The target was 5'-fluoro-5'-deoxy-adenosine synthase from Bacillota: MAANKPAIVMQTDFTKDISVCTMQGVCMMVDPELRVFDSTHEINSFDTYQASTSLSFVVDFWPAGTVFVSVVDPGVGTSRRACVAKLSNGSYVVTPDNGSLTHVKKYVGIDEVRVIDEKINRLKKTEKCNIFHGRDLFAYCAARLASGIITYEEVGGAYPVEEIIEHEIIPYQIADGVIKGMIDTADYHFGLICSNIPADVFEDEGIHYGDRLDVVIRRKGQEEPVYAGKVPFQPSFGAVAVGEPLLMVSETLQIQIAVNSRNMSEQYGIQVGPDWTIEMRKC

The starting design was a 66-residue minibinder: SELERMYEEIRSGFIERGFDQPANTLEKMYQRYLDRGPDNPAAQQDELDILSWGRRILRIVIRMQQ

Modelled complex:
Amino acid sequence: MAANKPAIVMQTDFTKDISVCTMQGVCMMVDPELRVFDSTHEINSFDTYQASTSLSFVVDFWPAGTVFVSVVDPGVGTSRRACVAKLSNGSYVVTPDNGSLTHVKKYVGIDEVRVIDEKINRLKKTEKCNIFHGRDLFAYCAARLASGIITYEEVGGAYPVEEIIEHEIIPYQIADGVIKGMIDTADYHFGLICSNIPADVFEDEGIHYGDRLDVVIRRKGQEEPVYAGKVPFQPSFGAVAVGEPLLMVSETLQIQIAVNSRNMSEQYGIQVGPDWTIEMRKC
Amino acid sequence: SELERMYEEIRSGFIERGFDQPANTLEKMYQRYLDRGPDNPAAQQDELDILSWGRRILRIVIRMQQ
């Protein structure tokens, strides 16, 4: 009895449905029996750290054998590999090796990684000169793997898992009532800034709704804080006036900061990654 | 130990709800902690990973099932 083919699950920074639509179309052209799903396409442009955290959040919520496609592929100056990683949970990630595998390697584990052999796993070029790796390489290779046209070994040559490009992860720390972490994700459209500090840390430290905290956000290498303020911890935006800051629990159960009805990340130029730290202390 | 109790509770929570994949990931984190031993600084990182990933993810799963 033939088993259902594994699903393909995609994430990108493309936001626009035309590019994503053509990636899905290539999967259907390879095998119309494939099931292709979207995780998110709203990863911030070129943000490979966010790609990494986003991927890590989802890979354990799909059956073993699922083929994840992650295309956040900054065109800036790298000899990045196009790869397929075999996760320790039995699923696969098809992605540029550019830091996007950081969190799945750390939390889930990666057993093996292979460079995509473009001679056999890249869609043939059209007469036009434009090449789109998301469609022509990553989606195409993923579809061939998920359909069983190729085995994992036929993806290409293996390379050491130790060579996978990794972002630095700054773990949160708690000392003497000071909670320190990093800015882990953001929603730049609404200016929501989410730390890597689990909401349970506030509970463990006796911080409750209505408490106020001294909050400092710094960028590595800058002496002055990018943001400093006394901020209330509240359950929702409605608990503070328009234009006022608040700390809240995010949908991923981490501590986030925002300014009600404003774009805090744009207002202060705050971004994500290990260069951005946040410190909080109950007043 | 307190960590052992928390690990077992989180793992059981995943298994009872049919989330074998997250349970296996958590088990690997805990096994790495045990292999390193509590005096190894890297084991302190494993403890943080269990809390920062395991407990948080389980609470999200519980909320999704209402």

The site offered nonpolar surface at target Phe57, Phe61, Tyr107, Tyr172 and Leu253, negative charge at Asp60, Asp200, Glu203 and Asp204, and positive charge at Lys106. The binder met it with its second and third helices. Every structure and outcome here was predicted, and none was tested experimentally. Each trial made substitutions in the baseline, the best binder so far.

## Trial 1

Leu48 to Gln came with Arg59 to Lys. The leucine had rested against target Tyr172, and the arginine had paired with target Asp200 and Glu203. The prediction placed this variant below the baseline. No reliable bound structure emerged to explain why.

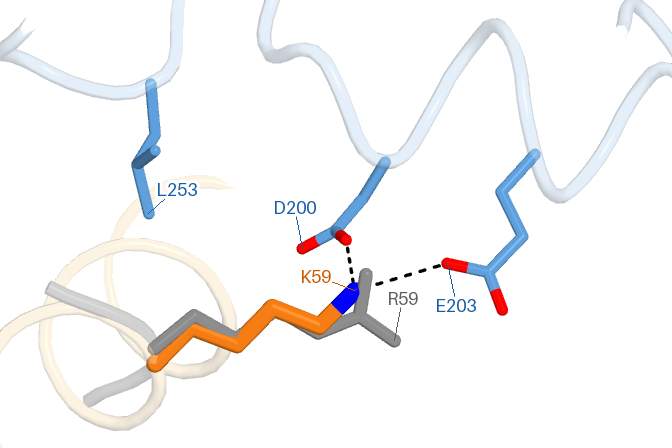
Arg59 to Lys, with the old side chain gray, the new one orange, and target Asp200, Glu203 and Leu253 blue. The close-ups each come from a single predicted structure, whose polar contacts are dashed; some don't hold up in repeat predictions, and the text doesn't count them.

## Trial 2

Pro22 to Ile and Trp53 to Phe changed residues touching target Asp60 and Tyr107, respectively. The modelled interface was plausibly less stable. The binder's placement was uncertain, leaving the cause open.

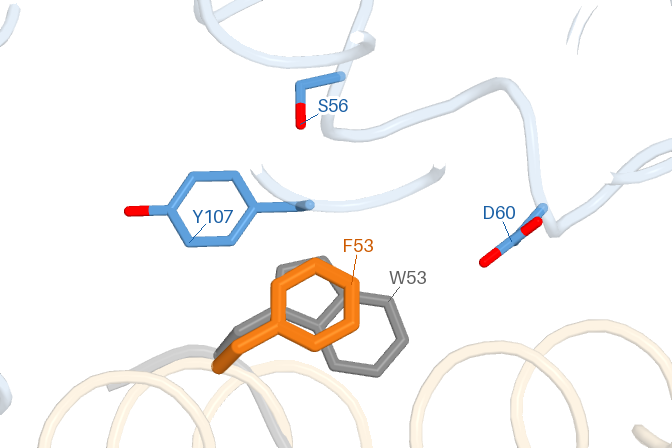
Trp53 to Phe, overlaid on the earlier pose, with target Ser56, Asp60 and Tyr107.

## Trial 3

Asp49 to Glu lengthened an acid that had paired with target Lys106 and touched Tyr107. Ile60 to Phe enlarged a residue nestled against target Phe57, Thr252 and Leu253. What we got was a large decline in predicted binding, with no dependable pose. Perhaps one of these spots had little room to spare.

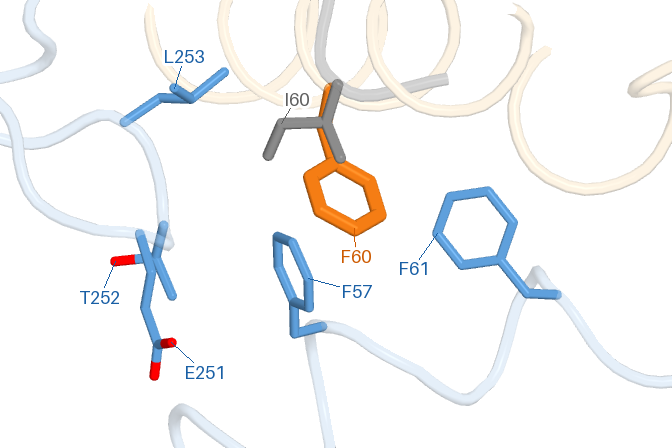
Ile60 to Phe, with target Phe57, Phe61, Thr252 and Leu253.

## Trial 4

Next came Pro22 to Leu, Leu48 to Gln and Ile57 to Tyr. On the target, the proline had touched Asp60, the leucine Tyr172, and the isoleucine Phe57 and Phe61. Together they appeared to improve predicted binding, and all three entered the baseline.

Leu22 now reached target Phe61 as well as Asp60, Gln48 hydrogen-bonded to the backbone of target Tyr172, and Tyr57 kept both aromatic partners. Binder Met64 also met Phe61, while binder Arg56 traded contact with target Leu253 for a hydrogen bond to Gln254. Better burial of Phe61 may have helped, though no substitution was tested alone.

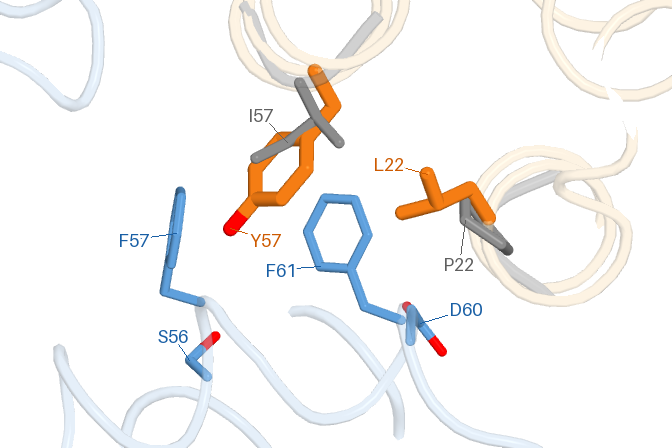
Ile57 to Tyr and Pro22 to Leu, with target Phe57, Asp60 and Phe61.

## Trial 5

Arg32 to Gln and Asp49 to Phe changed partners of target Lys106: the arginine had bonded to its backbone, and the aspartate had paired with its charge. Computed binding was far weaker. No trustworthy pose emerged, but losing that salt bridge was a plausible cost.

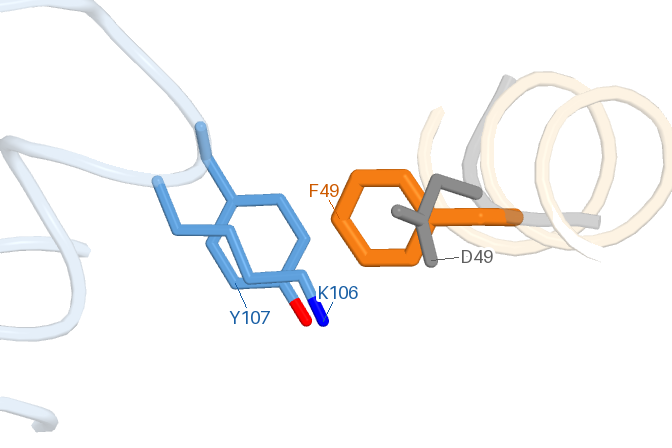
Asp49 to Phe, overlaid on the earlier pose, with target Lys106 and Tyr107.

## Trial 6

Arg55 to Gly and Arg59 to Asp replaced arginines paired with target Asp200, the former also with Asp204. The predicted grip loosened. The binder sat differently, and neither new residue held a lasting contact. This acidic patch probably preferred positive partners, and glycine may also have destabilized the helix.

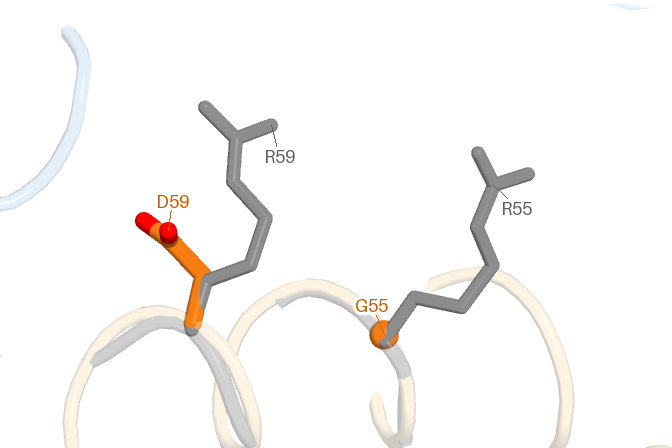
Arg59 to Asp and Arg55 to Gly, with the old binder overlaid on the new pose and no target residue close enough to draw.

## Trial 7

Ser12 to Asn, Leu22 to Ala and Ile60 to Val came together. The serine had no regular partner, the leucine had touched target Asp60 and Phe61, and the isoleucine target Phe57 and Leu253. The prediction put this variant far below the baseline. Its placement was unresolved, but smaller side chains may have left nonpolar surface uncovered.

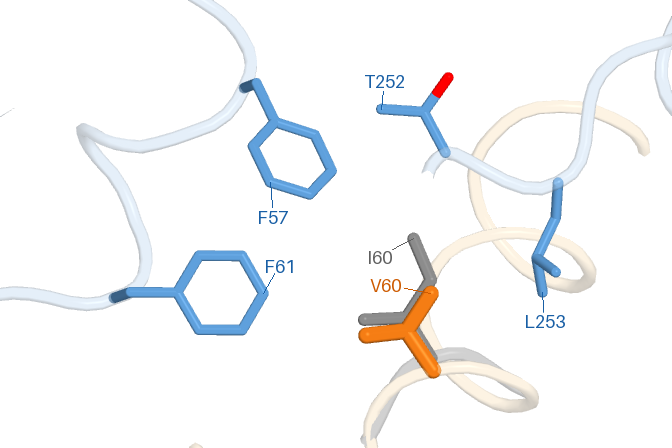
Ile60 to Val, overlaid on the earlier pose, with target Phe57, Phe61 and Leu253.

## Trial 8

Gln48 to Phe, Asp49 to Glu and Arg59 to Trp changed the polar partners of target Tyr172, Lys106 and Asp200, respectively. The modelled interface was plausibly far less stable. Without a reliable structure, we could only suspect that bulky rings were poor replacements for a hydrogen bond and a salt bridge.

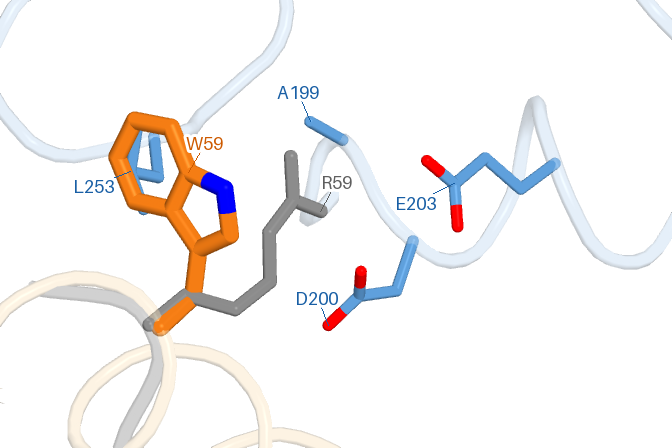
Arg59 to Trp, overlaid on the earlier pose, with target Asp200, Glu203 and Leu253.

## Trial 9

Ser52 to Asp accompanied Arg59 to Lys. The serine had touched target Tyr172, and the arginine had paired with target Asp200. We got an improvement in predicted binding, and both were carried forward.

Asp52 hydrogen-bonded to target Tyr172 and reached Pro198, while Lys59 paired with target Asp200 and Glu203. Binder Gln48 shifted its bond from the backbone of Tyr172 to the side chain. This richer polar network may have supplied the gain.

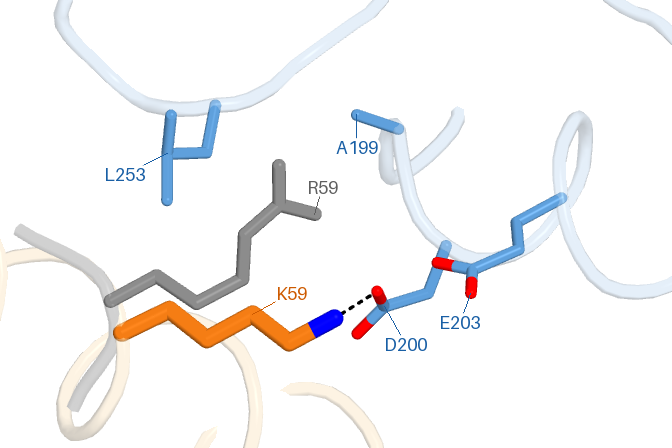
Arg59 to Lys, with target Ala199, Asp200, Glu203 and Leu253.

## Trial 10

Met29 to Phe and Asp49 to Arg altered residues lying against target Tyr107; the aspartate had also paired with target Lys106. They appeared to impair predicted binding severely. No convincing pose emerged, though arginine facing lysine would likely turn attraction into repulsion.

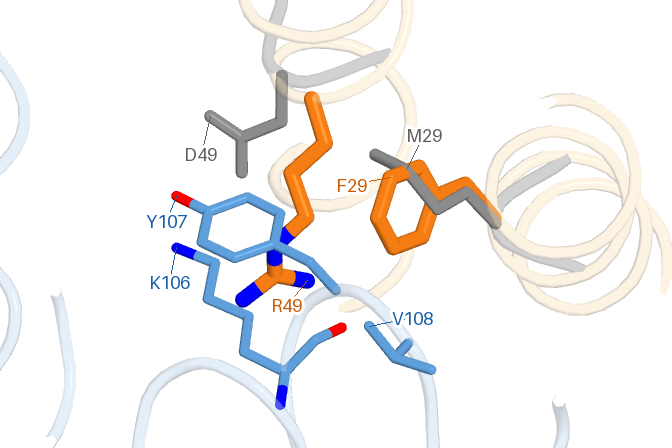
Asp49 to Arg and Met29 to Phe, overlaid on the earlier pose, with target Lys106, Tyr107 and Val108.

## Trial 11

Asn40 to His changed a loop residue with no lasting target contact, and Trp53 to Lys replaced a ring resting on target Tyr107. Computed binding was tighter, and both joined the baseline.

His40 remained unengaged, but Lys53 formed a salt bridge with target Asp60 and a hydrogen bond to the backbone of Tyr107. Elsewhere, some contacts formed, including binder Gln21 with target Pro63, and others lapsed. Matching the charge of Asp60 was a plausible benefit, although the two substitutions were never separated.

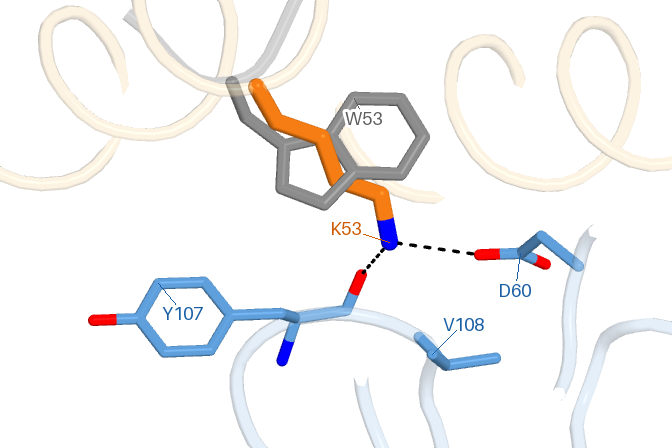
Trp53 to Lys, with target Asp60, Tyr107 and Val108.

## Trial 12

Glu4 to Arg and Gln31 to Glu involved residues without persistent target contacts. The predicted grip stayed about the same, and the baseline stood. Neither new residue engaged the target, which perhaps explained the indifference, although binder Val61 regained contact with target Phe61.

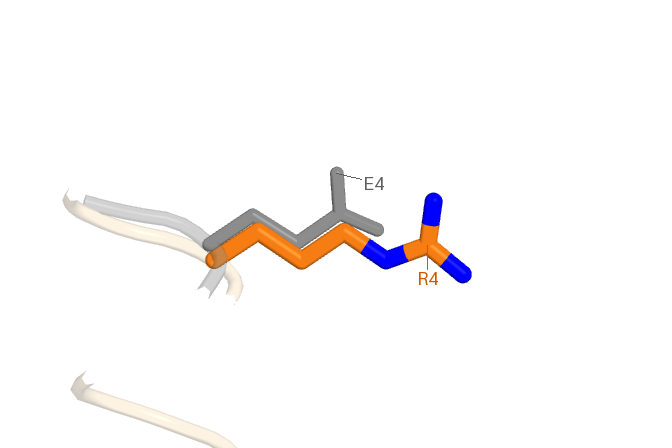
Glu4 to Arg, with no target residue close enough to draw.

## Trial 13

Gln21 to Ile came with Tyr57 to Phe. The glutamine had touched target Asp60, Pro63 and Ala64 and bonded to the backbone of Asn89; the tyrosine had lain against target Phe57 and Phe61. The prediction fell far below the baseline, with no settled pose. Both substitutions removed hydrogen-bonding groups, and either could have mattered.

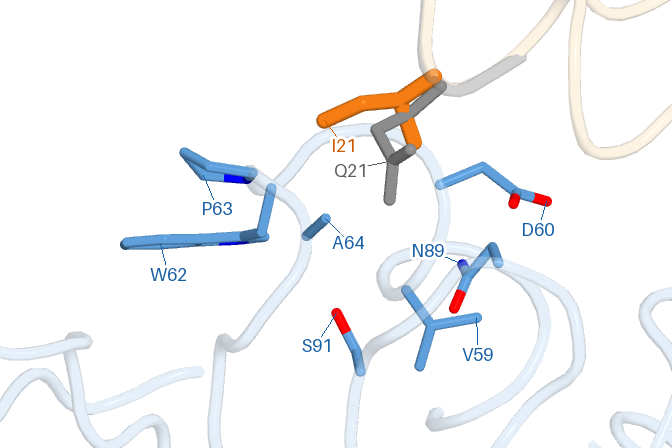
Gln21 to Ile, overlaid on the earlier pose, with target Asp60, Pro63, Ala64 and Asn89.

## Trial 14

Met6 to Arg and Arg36 to Lys changed helical residues with no consistent target partner. The modelled interface was plausibly more stable, and both were kept. Neither new residue engaged the target, and binder Arg56 lost its hydrogen bond to target Gln254, so the contacts did not explain the gain.

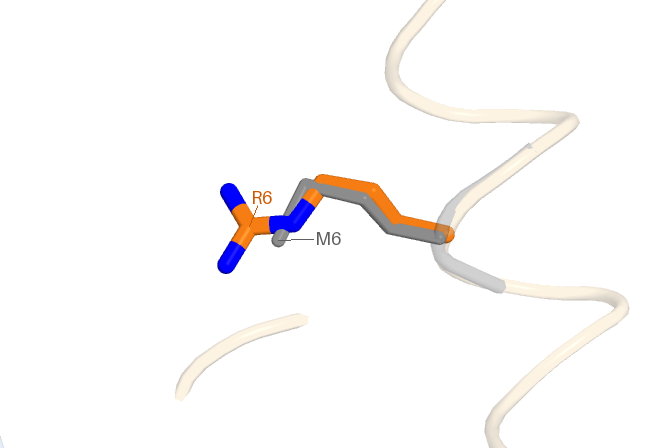
Met6 to Arg, with no target residue close enough to draw.

## What the predictions favored

That variant was the best overall, predicted to bind far better than the start: SELERRYEEIRSGFIERGFDQLANTLEKMYQRYLDKGPDHPAAQQDEQDILDKGRRYLKIVIRMQQ

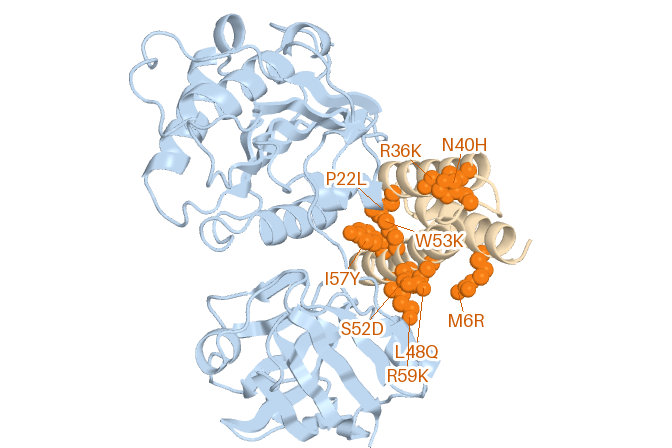
The final complex, with the target pale blue, the binder pale orange and the substituted side chains as orange spheres.

So what did this target want? Substitutions always came in groups, so these lessons remain inferences. The predictions favored substantial nonpolar or aromatic side chains over target Phe57, Phe61 and Leu253, supplied by binder Phe19, Leu22, Tyr57 and Ile60.

Around that core, they favored matched charges: binder Asp49 for target Lys106, Lys53 for target Asp60, and Arg55 and Lys59 for the acidic patch around target Asp200. Hydrogen bonds completed the fit, notably from binder Gln21 to target Asn89 and binder Asp52 to target Tyr172.

The binder changes to avoid, by these predictions, were those seen in losing combinations: replacing Asp49, even with Glu; exchanging Ile60 for Phe or Val; making Gln21 nonpolar; and stripping positive charge from positions 55 and 59.